# Fitting a nanobody to a helix-turn-helix domain

How does a binder grip a surface that mixes greasy side chains, exposed backbone and charged groups? Covering hydrocarbon is favorable, but polar atoms that lose their water need new partners. That is the problem posed by this site on an HTH cro/C1-type domain-containing protein. All structures and binding outcomes here are computed rather than measured.

Target sequence: MSERLANSLKDERARLNLTQADLATLVGVSRKTINTVENEVFVPSALLALKLAAALGKPVEAVFRVEYG

Starting nanobody: QVQLVESGGGLVQPGGSLRLSCAASGFTVSSNLMTWVRQAPGKGPEWIAVIFPSGKTSRTDSTKGRFTISRDNAKNTLYLQMTSLKPEDTALYYCAKGSILALSREYRGPGTQVTVSS

Predicted structure:
């Protein structure tokens, strides 16, 4: 059974009128990093996940979820 | 060299309004991401609003519609217009060059106290 870290980054940043580049600037990473996390190519560290959630004004569990299969 | 000095805080009744100012020197406000951050006693810092070099702004959900970030590039000054103030808005408000989430804390002002109480 495969697991993945699903996220709501696209919807949440759109709610705040933020591009991937804008969100990257807010958390201090590259735009590519945001893109790869959003598209589930890269699994972020706990630190990055917490910073992304804080930037979006949400608890981390509202932005990221473990999904199976 | 980089200096930020906030002003405009004070005691205000619930429902009141305040405009905070942040005078910047040593850098150009319009060329940088600028943020307003608040911190209540015993709590962590909370970003409230940002303005990007393009002039685009964004703000946290809890302040949407009540707090507005702006800047005056000729005066190299950042503003936060606060309306419909609530006791929950009581905090130290400070401006920053950049974002506190990027772990660059060296470019912030000492802050101005806002107290919302009857």
């Amino acid at each position: 059974m495969s697991e993945r870290l699903a996220n709501s980054l696209k919807d949440e940043r759109a709610r705040l009128n933020l591009t991937q580049a804008d969100l990257a600037t807010l958390v201090g990473v590259s735009r590519k990093t945001i893109n790869t996390v959003e598209n589930e190519v890269f699994v972020p560290s706990a630190l990055l996940a917490l910073k992304l959630a804080a930037a979006l004004g949400k608890p981390v569990e509202a932005v990221f979820r473990v999904e199976y299969g | 060299q980089v200096q930020l000095v906030e002003s405009g805080g004070g005691l205000v009744q619930p429902g009141g309004s305040l405009r905070l100012s942040c005078a910047a020197s040593g850098f150009t406000v319009s060329s940088n991401l600028m943020t307003w951050v608040r911190q209540a006693p015993g709590k962590g810092p909370e970003w409230i609003a940002v303005i990007f070099p393009s002039g685009k702004t964004s703000r946290t959900d809890s302040t949407k519609g009540r707090f507005t970030i702006s800047r005056d590039n000729a005066k190299n000054t950042l503003y936060l217009q606060m309306t419909s103030l609530k006791p929950e808005d009581t905090a130290l408000y400070y401006c920053a060059k950049g974002s506190i989430l990027a772990l660059s804390r060296e470019y912030r002002g000492p802050g101005t106290q806002v107290t919302v109480s009857s």

Numbering runs sequentially along each chain, not by an antibody scheme. Each variant is compared with the parent, the best design so far.

At the start, the binder's CDR2 meets target L16, N17, L18 and D22, CDR1 rests on target T25, and CDR3 reaches target L26, A54 and A55. In the framework, W47 hydrogen-bonds to the backbone of target A54 and A55, and D61 forms a salt bridge with target R15.

## The loops around target L26

What do V50T, A102G and L103P together do to predicted affinity? They lower it sharply. In the parent, V50 in CDR2 grazes target L26, while A102 and L103 in CDR3 brush target K51, with A102 also near target L26 through G28. The variant has no reliable bound pose. Glycine loosens a backbone and proline constrains it, so the loop may change shape, but no single swap can be blamed.

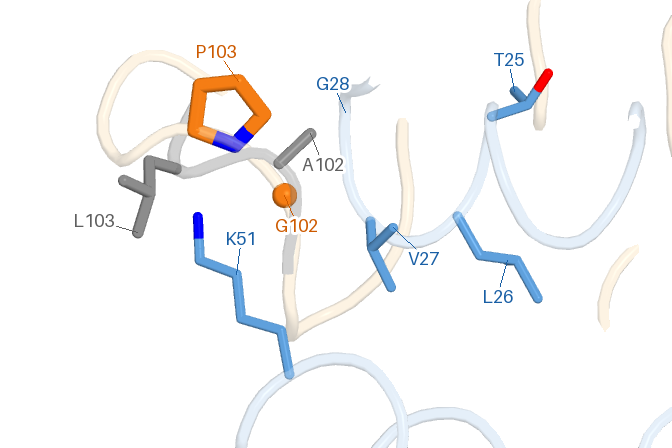
A102G and L103P near target T25, L26, V27, G28 and K51, with old side chains gray, new ones orange and target residues blue. The close-ups each come from a single predicted structure, whose polar contacts are dashed; only those that persist from model to model count as bonds in the text.

Is it true that L33F would impair recognition in the model? Yes, it would. Leucine at this CDR1 position rests on target T25. Phenylalanine also reaches target L26, and binder W47 gains target L16, but binder S99 stops packing against target L26. The ring may gain its contact at a neighbor's expense.

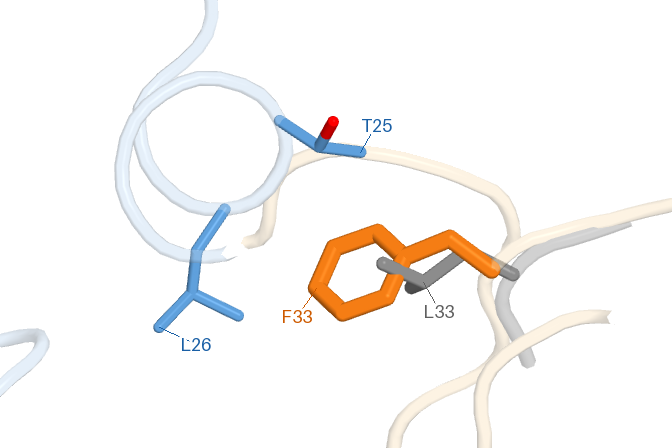
L33F beside target T25 and L26.

Is the variant with S99L, L103P and R105S predicted to bind better? No, worse. Leucine at 99 packs against target L26 and A55 but gives up serine's hydrogen bond to the L26 backbone, and binder L101 loses target A55. Neither P103 nor S105 holds a target contact. The missing bond is a plausible cost, though the proline could also matter.

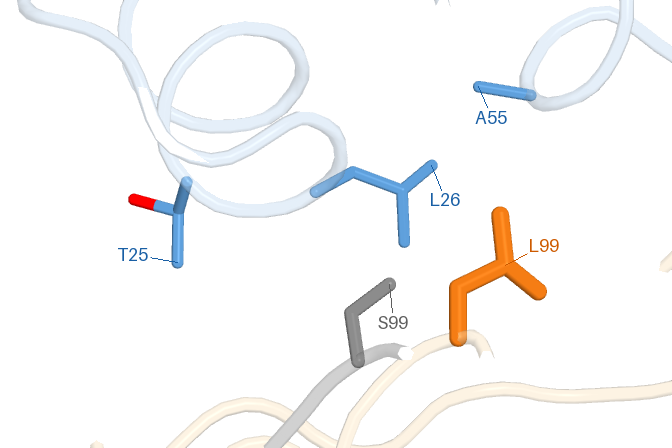
S99L beside target T25, L26 and A55.

## CDR2 and the flanks of CDR3

Does S58I leave predicted binding intact? Yes, essentially untouched. Serine's hydrogen bond to the backbone of target L16 gives way to packing against target L18 and L26. Binder V50 settles onto target L26, while binder F52 leaves target L18. Gains and losses appear to cancel, and the parent keeps serine.

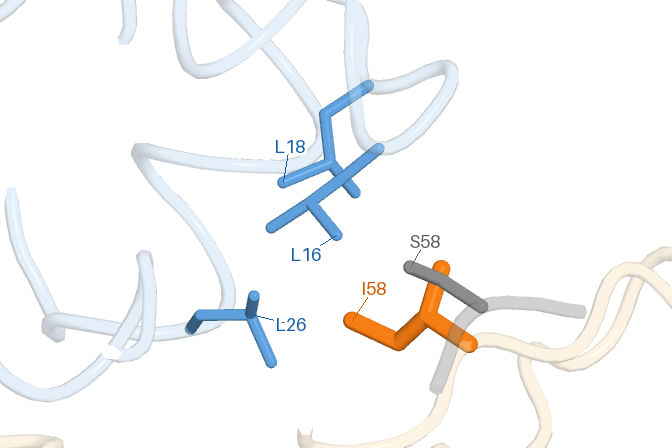
S58I among target L16, L18 and L26.

Is combining F52Y, S99L and A102M predicted to enhance affinity, reduce it or be neutral? It reduces it greatly. The parent's F52 lies against target L18 and D22, S99 bonds to the backbone of target L26, and A102 skims the surface. All three replacements are larger, so crowding is possible, but the variant cannot be placed reliably enough to tell.

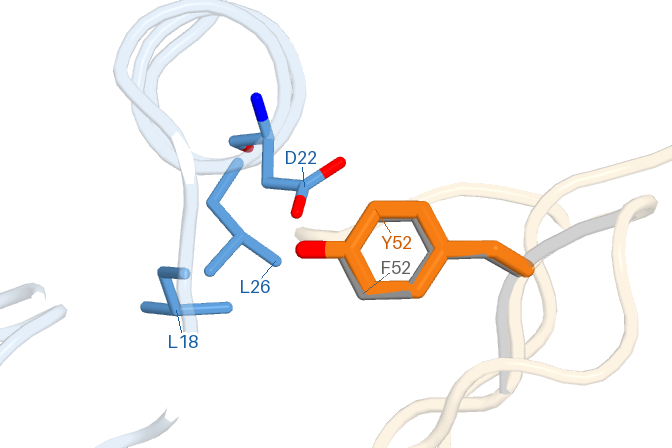
F52Y with target L18, D22 and L26, the variant laid onto the parent's pose.

What do P53S, S104I and R105G do to computed affinity? Nothing meaningful, so the parent stays. None of these positions holds a steady target contact before or after, which may explain the tolerance. Packing against target L26 shifts, with binder L33, V50 and F52 gaining it and S99 losing it.

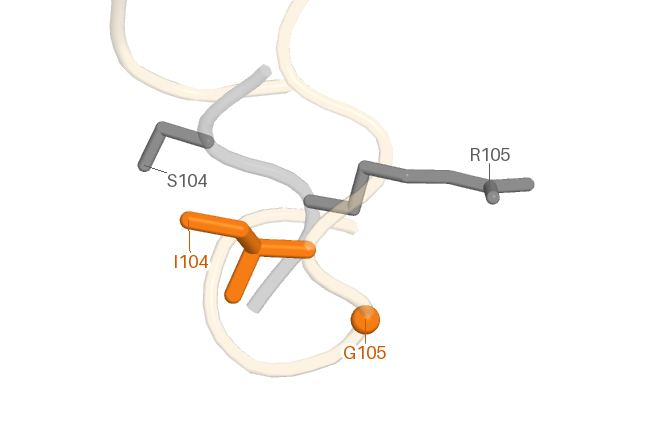
S104I and R105G, the parent laid onto the variant's pose, with no target residue close enough to draw.

Is it true that F52L, R59F and A102I would impair modelled recognition? It is. The swaps remove the ring lying against target L18 and D22, replace an arginine that grazes target L16, and enlarge a small CDR3 residue. No dependable pose emerges, so contacts cannot show which matters.

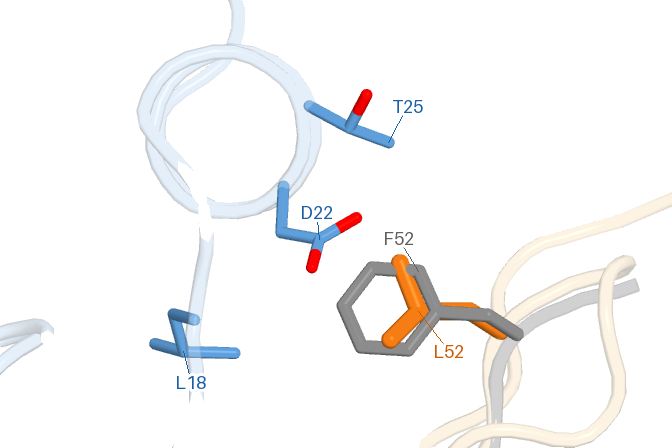
F52L near target L18, D22 and T25.

Is the variant with R59Y, L101I and L103S predicted to be the better binder? Yes, and all three swaps enter the parent. Isoleucine at 101 keeps leucine's contacts with target A54 and A55 and adds target K51, whose long hydrocarbon stem can support packing. Binder positions 59 and 103 still only brush the target. The isoleucine may therefore fit better, but its contribution is not isolated.

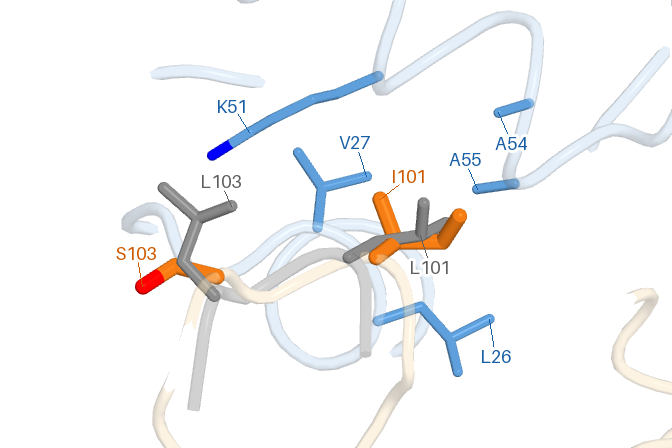
L101I and L103S with target L26, V27, K51, A54 and A55.

Do K56Y, I101L and A102G leave predicted binding intact? No, they impair it severely, and the pose becomes uncertain. The parent's K56 bonds to the backbone of target N17 and pairs with the negative charge of target D22. Tyrosine cannot form that salt bridge, though reversing the swap at 101 or loosening CDR3 could also contribute.

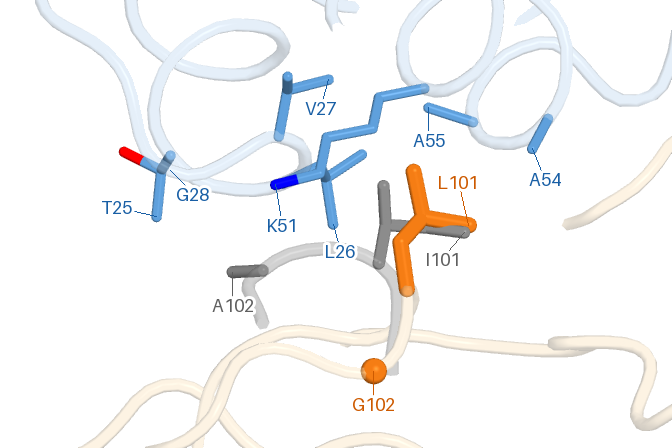
I101L and A102G laid onto the parent's pose, with target T25, L26, V27, G28, K51, A54 and A55.

## The hydrophobic center and its neighbors

On this parent, does the model class L33F as affinity-enhancing, affinity-reducing or neutral? Affinity-reducing. The ring again adds target L26 to leucine's contact with target T25. This time no contact disappears elsewhere, so displacing binder S99 cannot be the whole explanation.

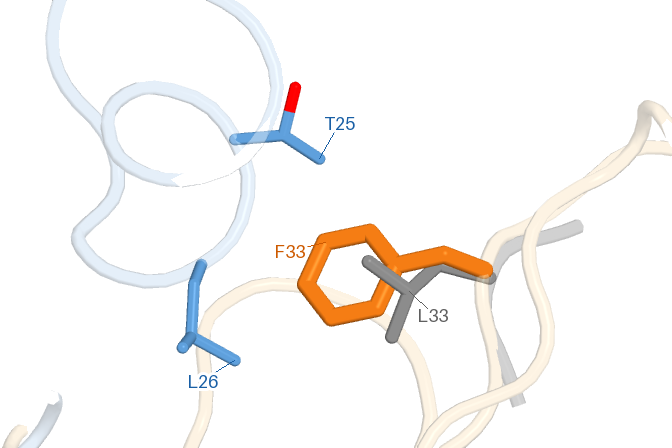
L33F against target T25 and L26.

What does V50F do to predicted affinity? It raises it, and F50 is carried forward. Valine scarcely reaches target L26, whereas phenylalanine packs against it. Binder L33 shifts from target T25 to L26, binder F52 joins it there, and W47 gains a hydrogen bond to the backbone of target A54. The ring probably fills spare room and completes a hydrophobic cluster around the target leucine.

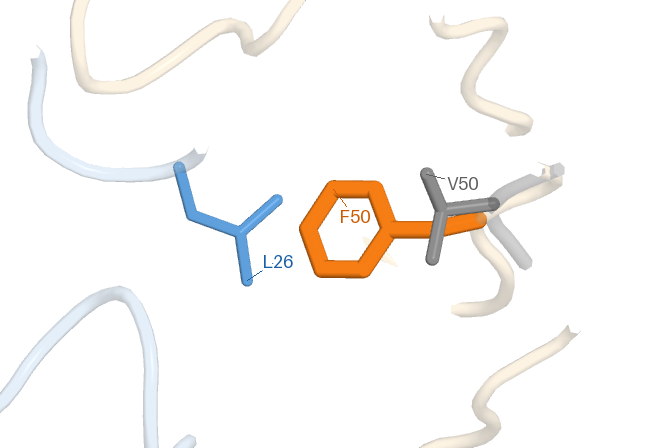
V50F beside target L26.

Would F50V, S58T and Y59L together impair recognition? Yes, according to the prediction. V50 still contacts target L26, but binder L33 and F52 let go of it, and W47 leaves target L16. T58 keeps serine's hydrogen bond and adds target L18, while position 59 stays marginal. The loosened cluster seems the likeliest cost, although three swaps act at once.

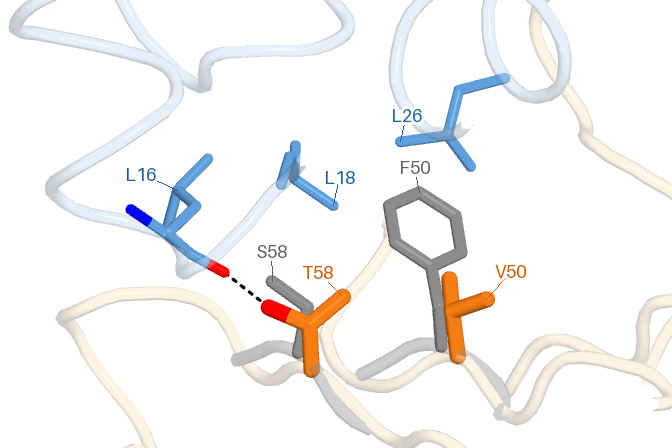
S58T and F50V with target L16, L18 and L26.

Is the I101Q variant predicted to bind better? No, worse. In this parent, isoleucine lies against target V27, K51, A54 and A55. Glutamine keeps all but K51, and binder A102 loses its packing against target V27. A polar amide probably suits this largely hydrocarbon patch poorly.

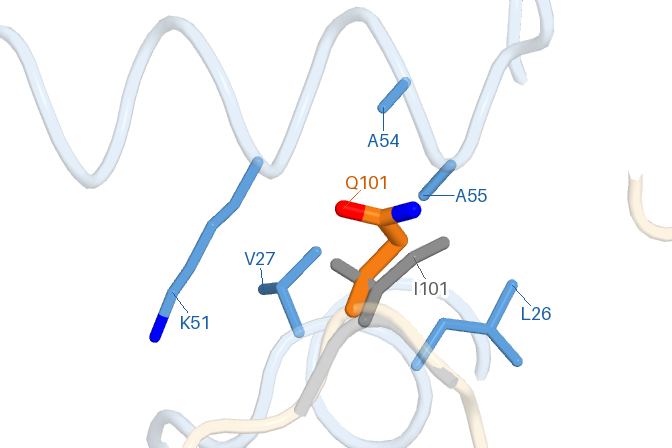
I101Q among target L26, V27, K51, A54 and A55.

With F50 in place, does L33F leave modelled binding intact? No, it impairs it heavily. Both leucine and phenylalanine contact target L26, so the contacts do not explain the drop. A ring may be too bulky at 33, especially with another now sharing that target residue.

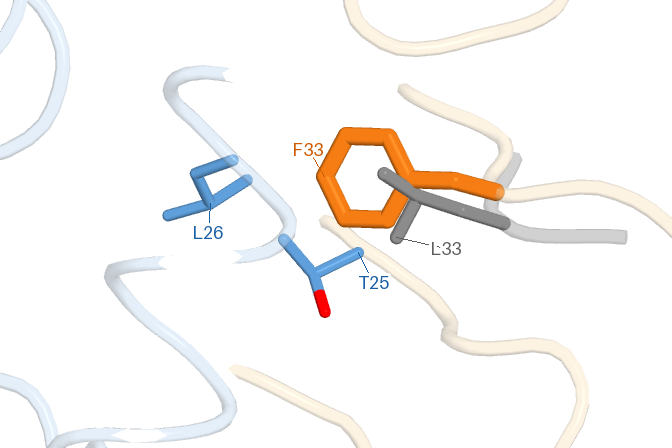
L33F next to target T25 and L26.

## Target L16 to D22, and the patch around A55

Is S58T alone predicted to be affinity-enhancing, affinity-reducing or neutral? Affinity-enhancing, and it joins the parent. Threonine preserves the hydrogen bond to the backbone of target L16 and adds packing against target L18. With a hydroxyl and a methyl, it seems to combine what serine and isoleucine offer separately. Its companion swaps apparently mask that benefit in the earlier combination.

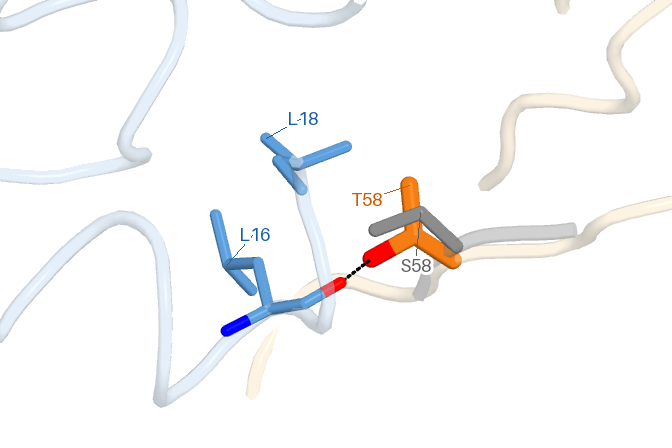
S58T beside target L16 and L18.

What does K56Y alone do to computed affinity? It lowers it steeply. Tyrosine keeps a hydrogen bond to the backbone of target N17, packs against that residue and adds a bond to the backbone of target L16. However, lysine's salt bridge to target D22 is gone, suggesting that the charge pair outweighs these additions.

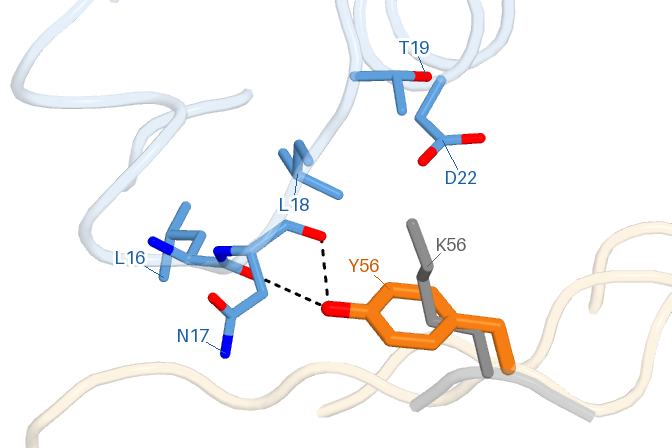
K56Y with target L16, N17, L18, T19 and D22.

Is it true that T58L would impair predicted recognition? Yes. Leucine packs against target L16 and L18 but has no hydroxyl for the L16 backbone. Binder A102 gains a hydrogen bond from its backbone to target K51, apparently too little to compensate. Packing alone seems inferior to threonine's packing plus bonding.

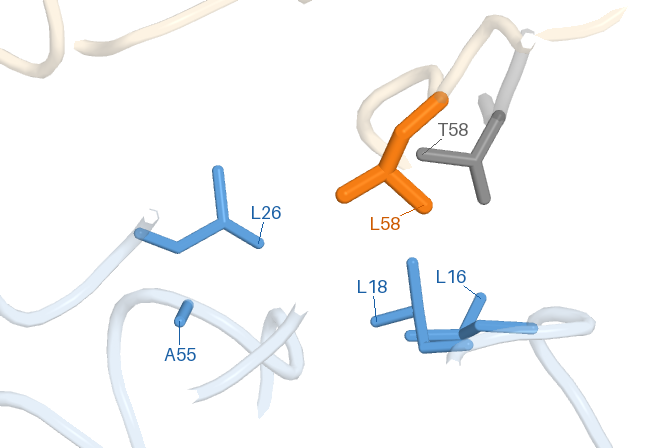
T58L among target L16, L18, L26 and A55.

Is the I101E variant expected to be the better binder? No, it is predicted to be worse. Glutamate might seem a natural partner for target K51, yet no salt bridge appears and packing against that lysine is lost. Contacts with target V27, A54 and A55 remain, and binder W47 and T58 gain contacts elsewhere. As with glutamine, burying a polar group here is probably costly.

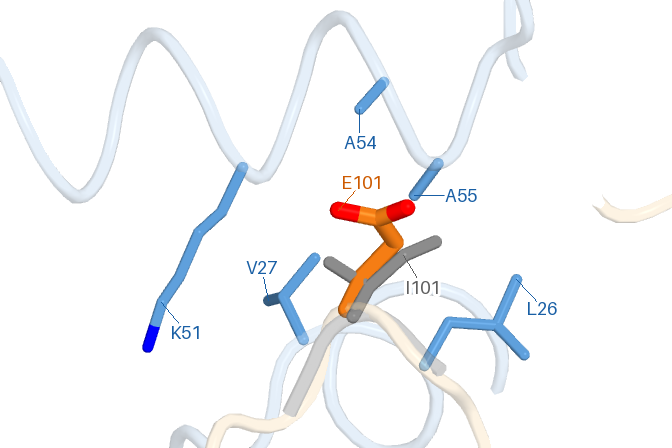
I101E among target L26, V27, K51, A54 and A55.

Does F52Y alone leave predicted binding intact? No, it impairs it greatly. Tyrosine bonds to the backbone of target D22, but its ring trades target L18 for T25. Binder L33 loses target L26, and T58 loses its bond to target L16. Accommodating the hydroxyl appears to disturb the surrounding interface.

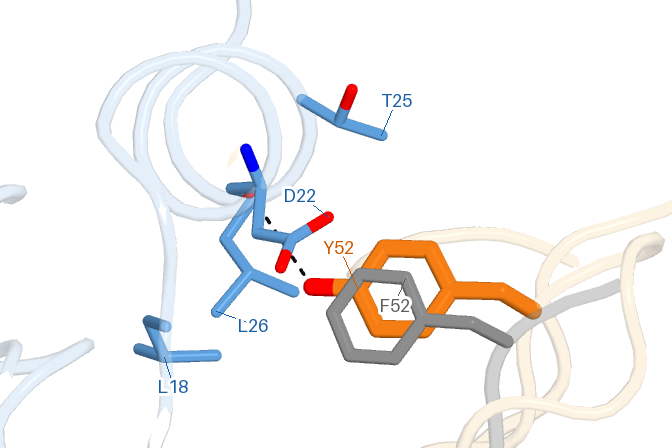
F52Y with target L18, D22, T25 and L26.

## The whole interface

The best design carries V50F, S58T, R59Y, L101I and L103S. It is predicted to bind far better than the starting nanobody, with a confidently modelled interface.

Final sequence: QVQLVESGGGLVQPGGSLRLSCAASGFTVSSNLMTWVRQAPGKGPEWIAFIFPSGKTTYTDSTKGRFTISRDNAKNTLYLQMTSLKPEDTALYYCAKGSIIASSREYRGPGTQVTVSS

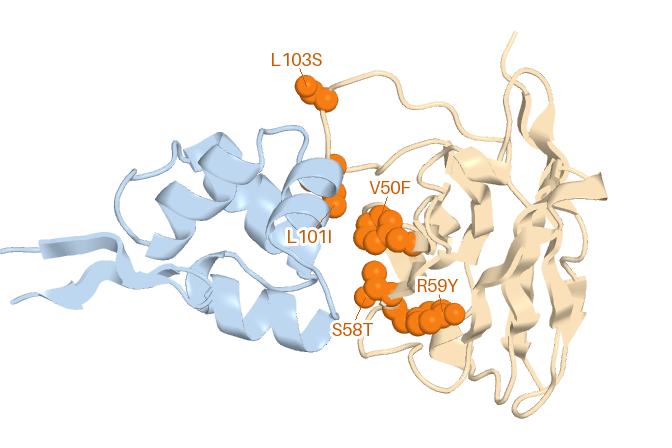
The final complex, with the target pale blue, the binder pale orange and side chains that differ from the start as orange spheres.

What does this target want from a binder? The predictions favor a hydrophobic cluster of binder L33, F50 and F52 around target L26, plus a branched nonpolar residue at 101 against target V27, K51, A54 and A55. Beside that cluster, they favor lysine at 56 to pair with target D22, and threonine at 58 to bond to the backbone of target L16 while touching L18. Binder W47, S99 and A102 supply further hydrogen bonds to the target backbone, and D61 pairs with target R15, though none of these is tested alone.

The predictions disfavor phenylalanine at 33, tyrosine at 52 or 56, leucine in place of threonine at 58, and glutamine or glutamate at 101. Glycine at 102 and proline at 103 warrant caution, although they appear only in combinations. Overall, the predictions favor added packing that preserves the existing hydrogen bonds and charge pairs.